# Editing a minibinder against a rotifer MIF4G domain protein

The target is a MIF4G domain-containing protein from Rotaria sp. Silwood2, possibly just one domain of it. Its binding site is mostly helical, with hydrophobic side chains bordered by polar and basic ones. All structures and binding effects here are computed, not measured.

Target sequence: MSEHFVQKLFDHTLFQDNTIHGCGLLARSLIQAQLVSPFYTPVYATLVSVINRKFPEIGELILQRLIITFRHTYQRNDKTNSLSAIKFLSHLIDQNVLHDRILLQILILLLENKTNNSVQLAIKLINECEQQLSQPNPRELDLIFTTLRNLLHEASLAKHTQYIIEVLFAE

Starting binder, with 65 residues and two helices: SDEEEEEDRKFLRELRRALLARVRALRKELRDNADKSGTKKYKIVKKLAKIFQMYLDNAKRMLAQ

Co-folded model of the target and the binder:
């Protein structure tokens, strides 16, 4: 893949700049578009998958920016945007854009915090990606489910969160 | 090579299809929410539709060559 092909595709008249500015705009635009319209997350994930197959370096830029967005919104307790970012990450994992090892690291981080918000985010991610998790990582998945089971016994979580955990185990 | 050119054209056709679906969805959202045209969300969606239309036009132009 030649550099002028990438430049023609991702540079645009608005910037009339190098490919780096065009790729940065694309990454920001994809993430912003998903945040304002989370219903269309599968469509944006498919677009990232298409780009990532041909241009892994551009796919990596998008993933890095998305992970930063998740960390920032999670640290600020922005529940709406954290959930949207988790939804995007889960669809990217479903489309094999993101390594499942990163997903497990995120799940472990969320479950260590043991809050209603962090547990709800973890369960959302598991529900979106369960098939991708179960085959390659049975030991790590067992640890995650053991942690969730222990959280039910601690009774520190709201009843709604406990119900979500119980529904997950019934599947 | 001819194989590289055909692979590039296959990629461009796939990208065009994905971008077209995206632009259509964004424009539908604008039409469905035309009564809210002054809101921050509407203005963001309108800008995104323009940006994705630009990438769609780039892919179309490259396919026409």
């Amino acid at each position: 893949m030649s550099e002028h092909f990438v430049q023609k595709l991702f540079d645009h008249t608005l910037f009339q700049d190098n490919t780096i500015h065009g790729c940065g705009l694309l990454a920001r635009s994809l993430i912003q578009a998903q945040l304002v319209s989370p219903f269309y997350t599968p469509v944006y994930a498919t677009l990232v998958s298409v780009i990532n197959r041909k241009f892994p370096e551009i796919g990596e830029l998008i993933l890095q920016r998305l992970i930063i967005t998740f960390r920032h919104t999670y640290q600020r307790n922005d529940k709406t945007n954290s959930l949207s970012a988790i939804k995007f990450l889960s669809h990217l994992i479903d489309q094999n854009v993101l390594h499942d090892r990163i997903l497990l690291q995120i799940l472990i981080l969320l479950l260590e915090n043991k809050t209603n918000n962090s547990v709800q985010l973890a369960i959302k991610l598991i529900n979106e990606c369960e098939q991708q998790l179960s085959q390659p990582n049975p030991r790590e998945l067992d640890l995650i489910f053991t942690t969730l089971r222990n959280l039910l016994h601690e009774a520190s979580l709201a009843k709604h969160t406990q119900y979500i955990i119980e529904v997950l185990f019934a599947e | 090579s001819d194989e590289e050119e055909e692979e590039d054209r296959k990629f461009l056709r796939e990208l065009r299809r994905a971008l077209l679906a995206r632009v259509r969805a964004l424009r539908k959202e604008l039409r469905d929410n035309a009564d809210k045209s002054g809101t921050k969300k509407y203005k963001i969606v309108k800008k995104l539709a323009k940006i994705f239309q630009m990438y769609l036009d780039n892919a179309k132009r490259m396919l026409a060559q």

Every edit is to the binder, and each mutant is made from and compared with the best design so far.

## The binder's interface leucines

L48, in binder helix 2, packs against target S29, Q32 and A33. Does L48Q leave predicted affinity intact?

No, it drops, and the mutant has no reliable placement. Glutamine probably fits poorly because it brings a polar amide into a spot leucine fills with hydrocarbon.

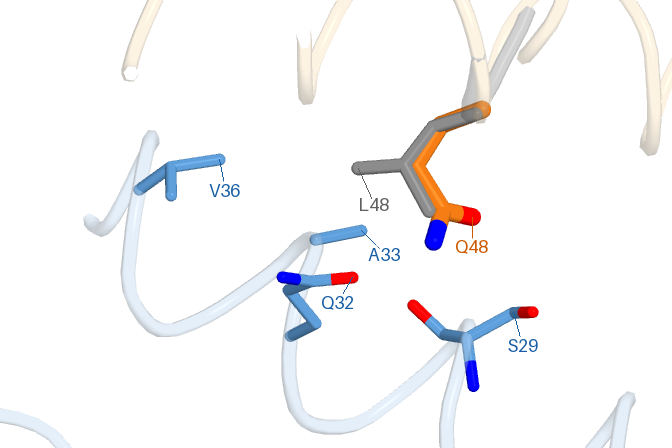
L48Q overlaid on the earlier pose near S29, Q32 and A33, with the old side chain gray, the new one orange and target residues blue. These views use one predicted model apiece and draw its polar contacts as dashes; the text follows the consensus of the predictions, so the two can differ.

L19, in helix 1, rests on target L47. If L19I were adopted, would it be worth keeping?

No, predicted binding declines, and the pose is uncertain. Isoleucine is equally hydrophobic, so its branching near the backbone may be the problem.

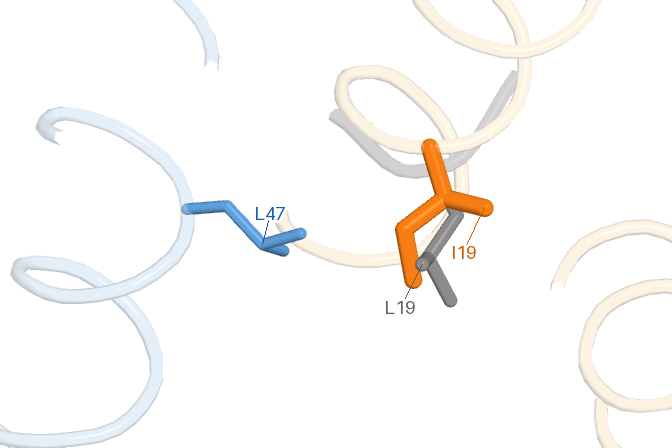
L19I overlaid on the earlier pose beside target L47.

## The edge around target R53 and K54

D8, early in helix 1, touches target F5 and forms a salt bridge with K54. Should I prioritize D8A?

No, modelled binding falls, with no dependable pose. A methyl group cannot pair with lysine, which may explain the loss.

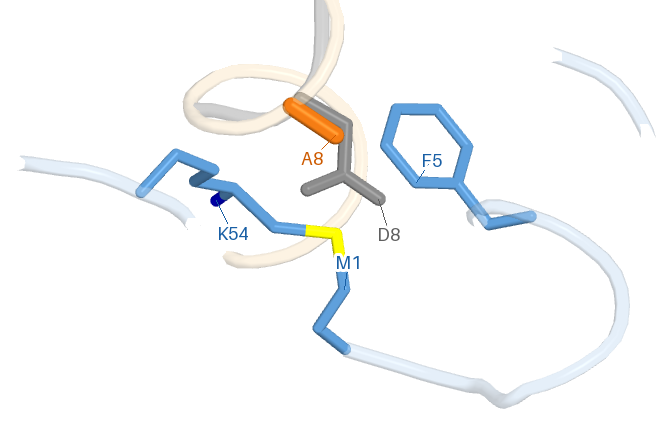
D8A overlaid on the earlier pose near target M1, F5 and K54.

Would D8V, a larger nonpolar replacement for the same aspartate, hurt the binder's grip?

Yes, it is predicted to weaken binding, and the placement is again unclear. Extra hydrocarbon near target F5 apparently cannot replace a polar contact with K54.

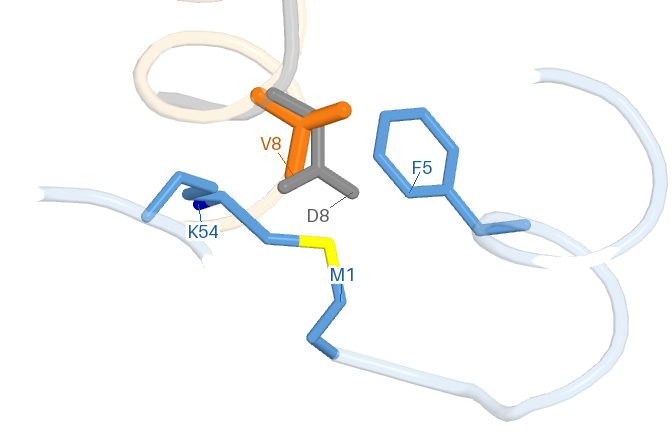
D8V overlaid on the earlier pose near target M1, F5 and K54.

In helix 1, F11 nestles among target F5, L9, V50, K54 and F55, while E14 touches V50 and pairs with R53. Does F11Y/E14Y preserve predicted affinity?

No, it drops, and no convincing complex emerges. A hydroxyl in a largely hydrophobic pocket or the lost acid could be responsible; this mutant cannot separate them.

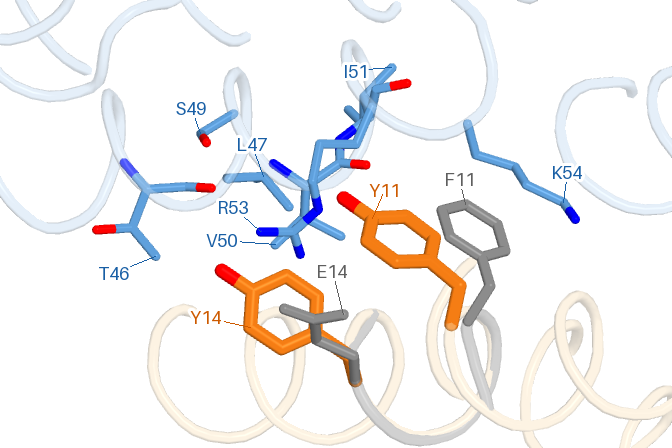
F11Y/E14Y overlaid on the earlier pose near target V50, I51, R53 and K54.

E7, in helix 1, only grazes target K54. Would E7D be worth keeping?

Yes, predicted binding improves. D7 forms a salt bridge with K54, perhaps because the shorter side chain positions its charge better. E7D is carried forward.

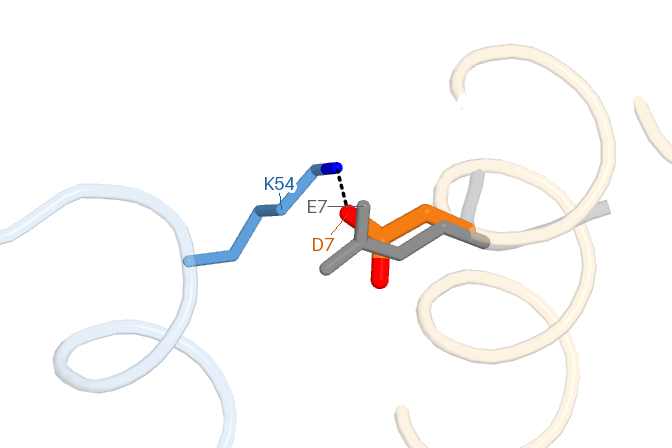
E7D beside target K54.

## The S37 loop and neighboring helices

E29, late in helix 1, hydrogen-bonds to target S37. Should I prioritize E29Q?

No, modelled binding falls sharply, and the pose is unreliable. Glutamine can also hydrogen-bond, so the contacts do not explain the loss.

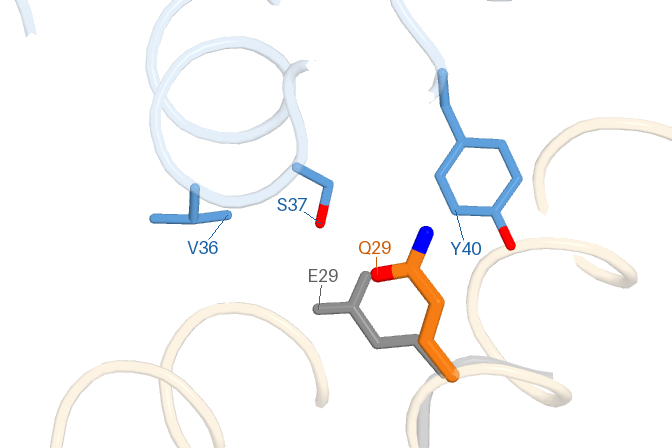
E29Q overlaid on the earlier pose near target V36, S37 and Y40.

Binder E14 still forms its salt bridge with target R53. Would E14F hurt the binder's grip?

Yes, predicted binding is much weaker, with no settled placement. A bulky, uncharged ring is probably a poor substitute for an acid beside arginine.

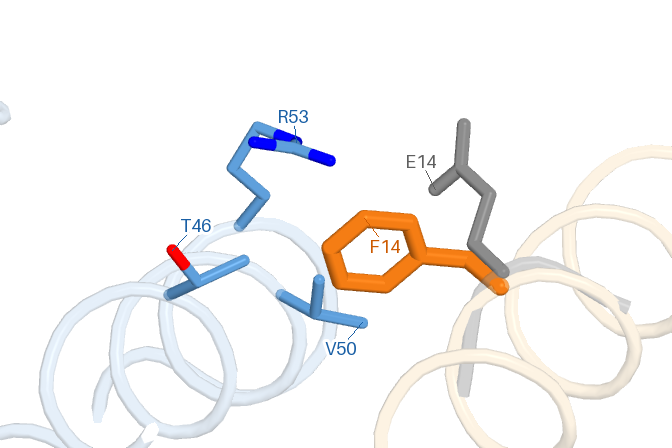
E14F overlaid on the earlier pose near target T46, V50 and R53.

A25, in helix 1, lies against target Y40. Does A25K leave computed affinity intact?

No, it drops steeply, leaving the pose in doubt. A long, charged side chain may not fit where alanine sits close to the ring.

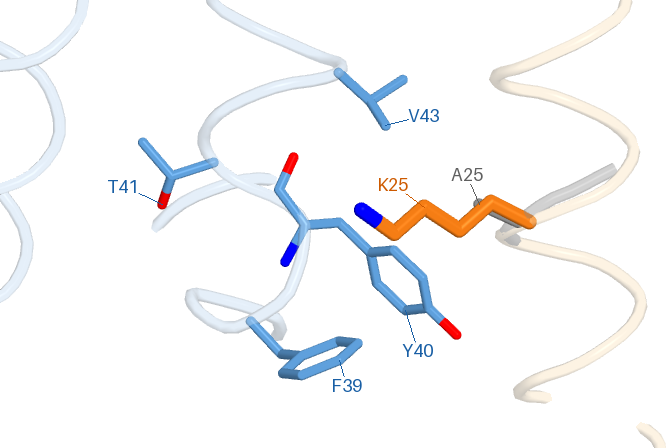
A25K overlaid on the earlier pose near target F39, Y40 and V43.

In helix 2, L48 contacts target S29, Q32 and A33, and M62 contacts F5, K8 and L9. Would L48A/M62Q be worth adopting?

No, predicted binding declines, and the mutant cannot be placed with confidence. Both edits remove hydrophobic surface, a plausible cause, though their shares are unknown.

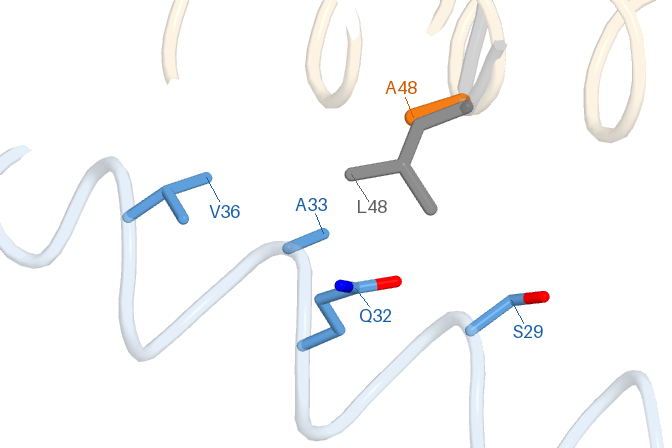
The L48A edit overlaid on the earlier pose near target S29, Q32 and A33.

Binder E14 pairs with target R53, and F52, in helix 2, presses on S29 and L30. Should I prioritize E14A/F52M?

No, expected binding falls sharply, without a trustworthy pose. Losing the acid, the aromatic ring or both could account for it.

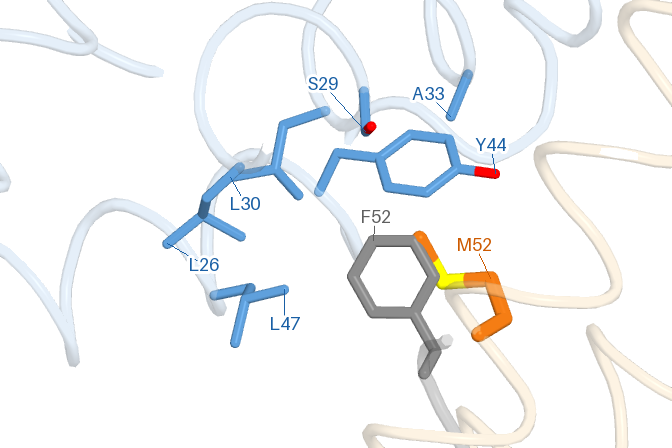
The F52M edit near target L26, S29, L30 and A33.

Binder D8 now touches target M1 and F5 and pairs with K54, while E29 hydrogen-bonds to S37. Would D8N/E29Q hurt the binder's grip?

No, it is predicted to improve it, and both edits are carried forward. N8 touches F5 and hydrogen-bonds to K54, while Q29 keeps the bond to S37. Since E29Q alone fared badly, D8N seems to make the difference, though it is never tested alone. With D7 supplying a charge, a neutral polar partner for K54 may suffice.

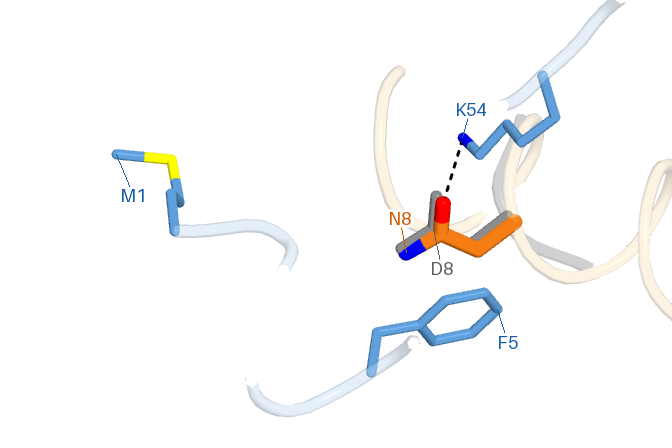
The D8N edit near target M1, F5 and K54.

## The rim and the hydrophobic center

Binder E14 remains paired with target R53. Does E14R leave predicted affinity intact?

No, it drops heavily, and the placement is doubtful. Two arginines probably repel each other, although the losses with uncharged replacements suggest that removing the acid matters too.

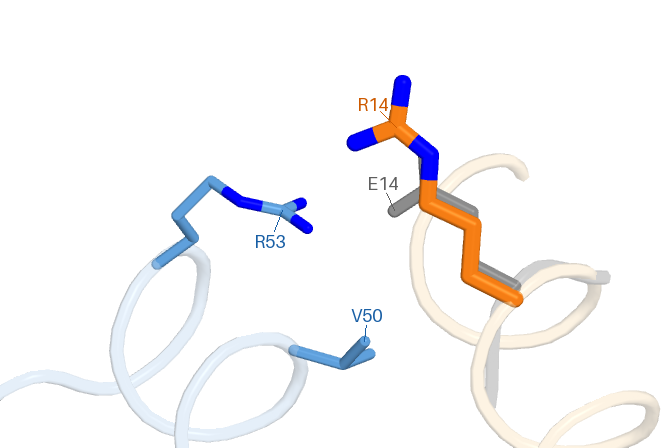
E14R overlaid on the earlier pose near target V50 and R53.

I44, in helix 2, leans on target Q32. If I44W were adopted, would it help?

No, modelled binding declines greatly, with no reliable pose. Tryptophan may be too bulky here.

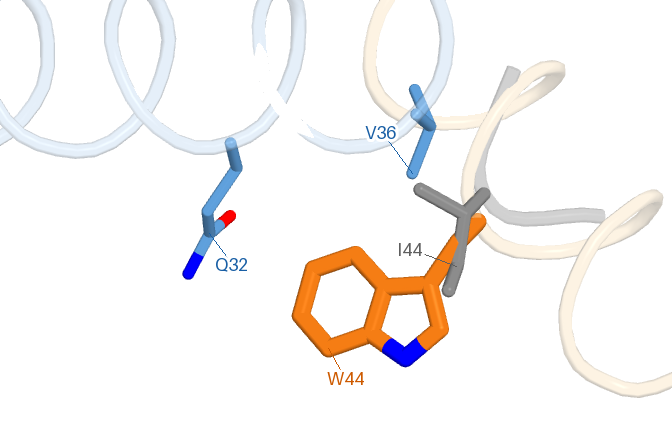
I44W near target Q32 and V36.

R22, in helix 1, now lies against target L30, V43, Y44 and L47 and hydrogen-bonds to the Y44 backbone. Should I prioritize R22I?

Yes, predicted binding rises, and the edit is kept. I22 packs against V43, Y44 and L47, giving up the L30 contact and the hydrogen bond. This hydrophobic patch probably prefers a nonpolar side chain to a charged one. Elsewhere, binder E14 gains contact with target V50, and Q29 loses its bond to S37.

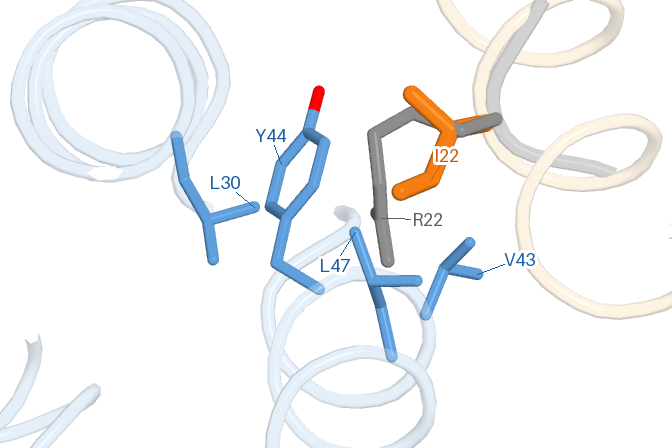
R22I among target L30, V43, Y44 and L47.

E4, near the start of helix 1, just brushes target M1. Would E4K hurt the binder's grip?

No, predicted binding holds about steady. K4 also hardly reaches M1, so charge here probably matters little. The edit is not kept.

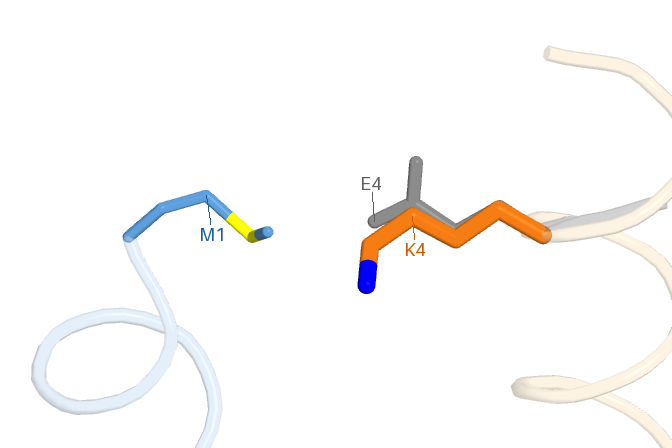
E4K beside target M1.

## The whole interface

The best design carries E7D/D8N/R22I/E29Q. It is predicted to bind far better than the starting binder, with a confidently modelled interface.

Final sequence: SDEEEEDNRKFLRELRRALLAIVRALRKQLRDNADKSGTKKYKIVKKLAKIFQMYLDNAKRMLAQ

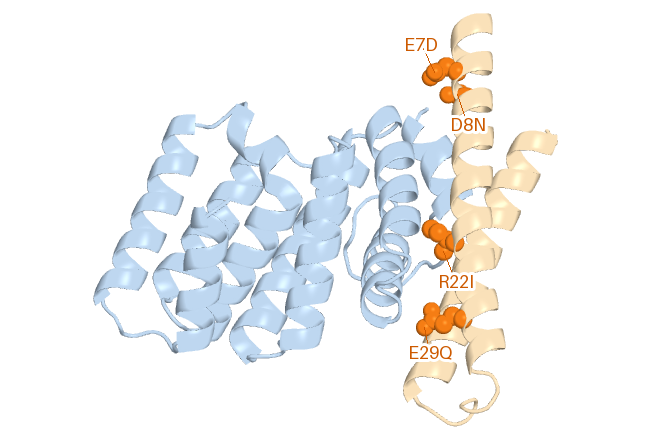
The final complex, with the target pale blue, the binder pale orange and side chains that differ from the start as orange spheres.

The predictions favor a hydrophobic center. In the binder, F11, L12, L15 and M62 cover the patch around target F5, L9 and V50, while A18, L19 and I22 meet L47. L48 and F52 sit by target S29, and Y55 packs on F10 and L26. Several of these positions are untested or edited only in pairs, so their preferences are less certain.

At the edges, the predictions favor aspartate at binder position 7 and a polar side chain at 8, both facing target K54. Glutamate remains the choice at 14, although the final model shows it packing on target V50 without the R53 salt bridge. Q29, which ends up hydrogen-bonded to the target's V36 backbone, is supported only alongside N8.

The substitutions to avoid, by these predictions, are nonpolar residues at binder position 8, aromatic or basic ones at 14, isoleucine at 19, glutamine at 48, and large side chains such as lysine at 25 or tryptophan at 44.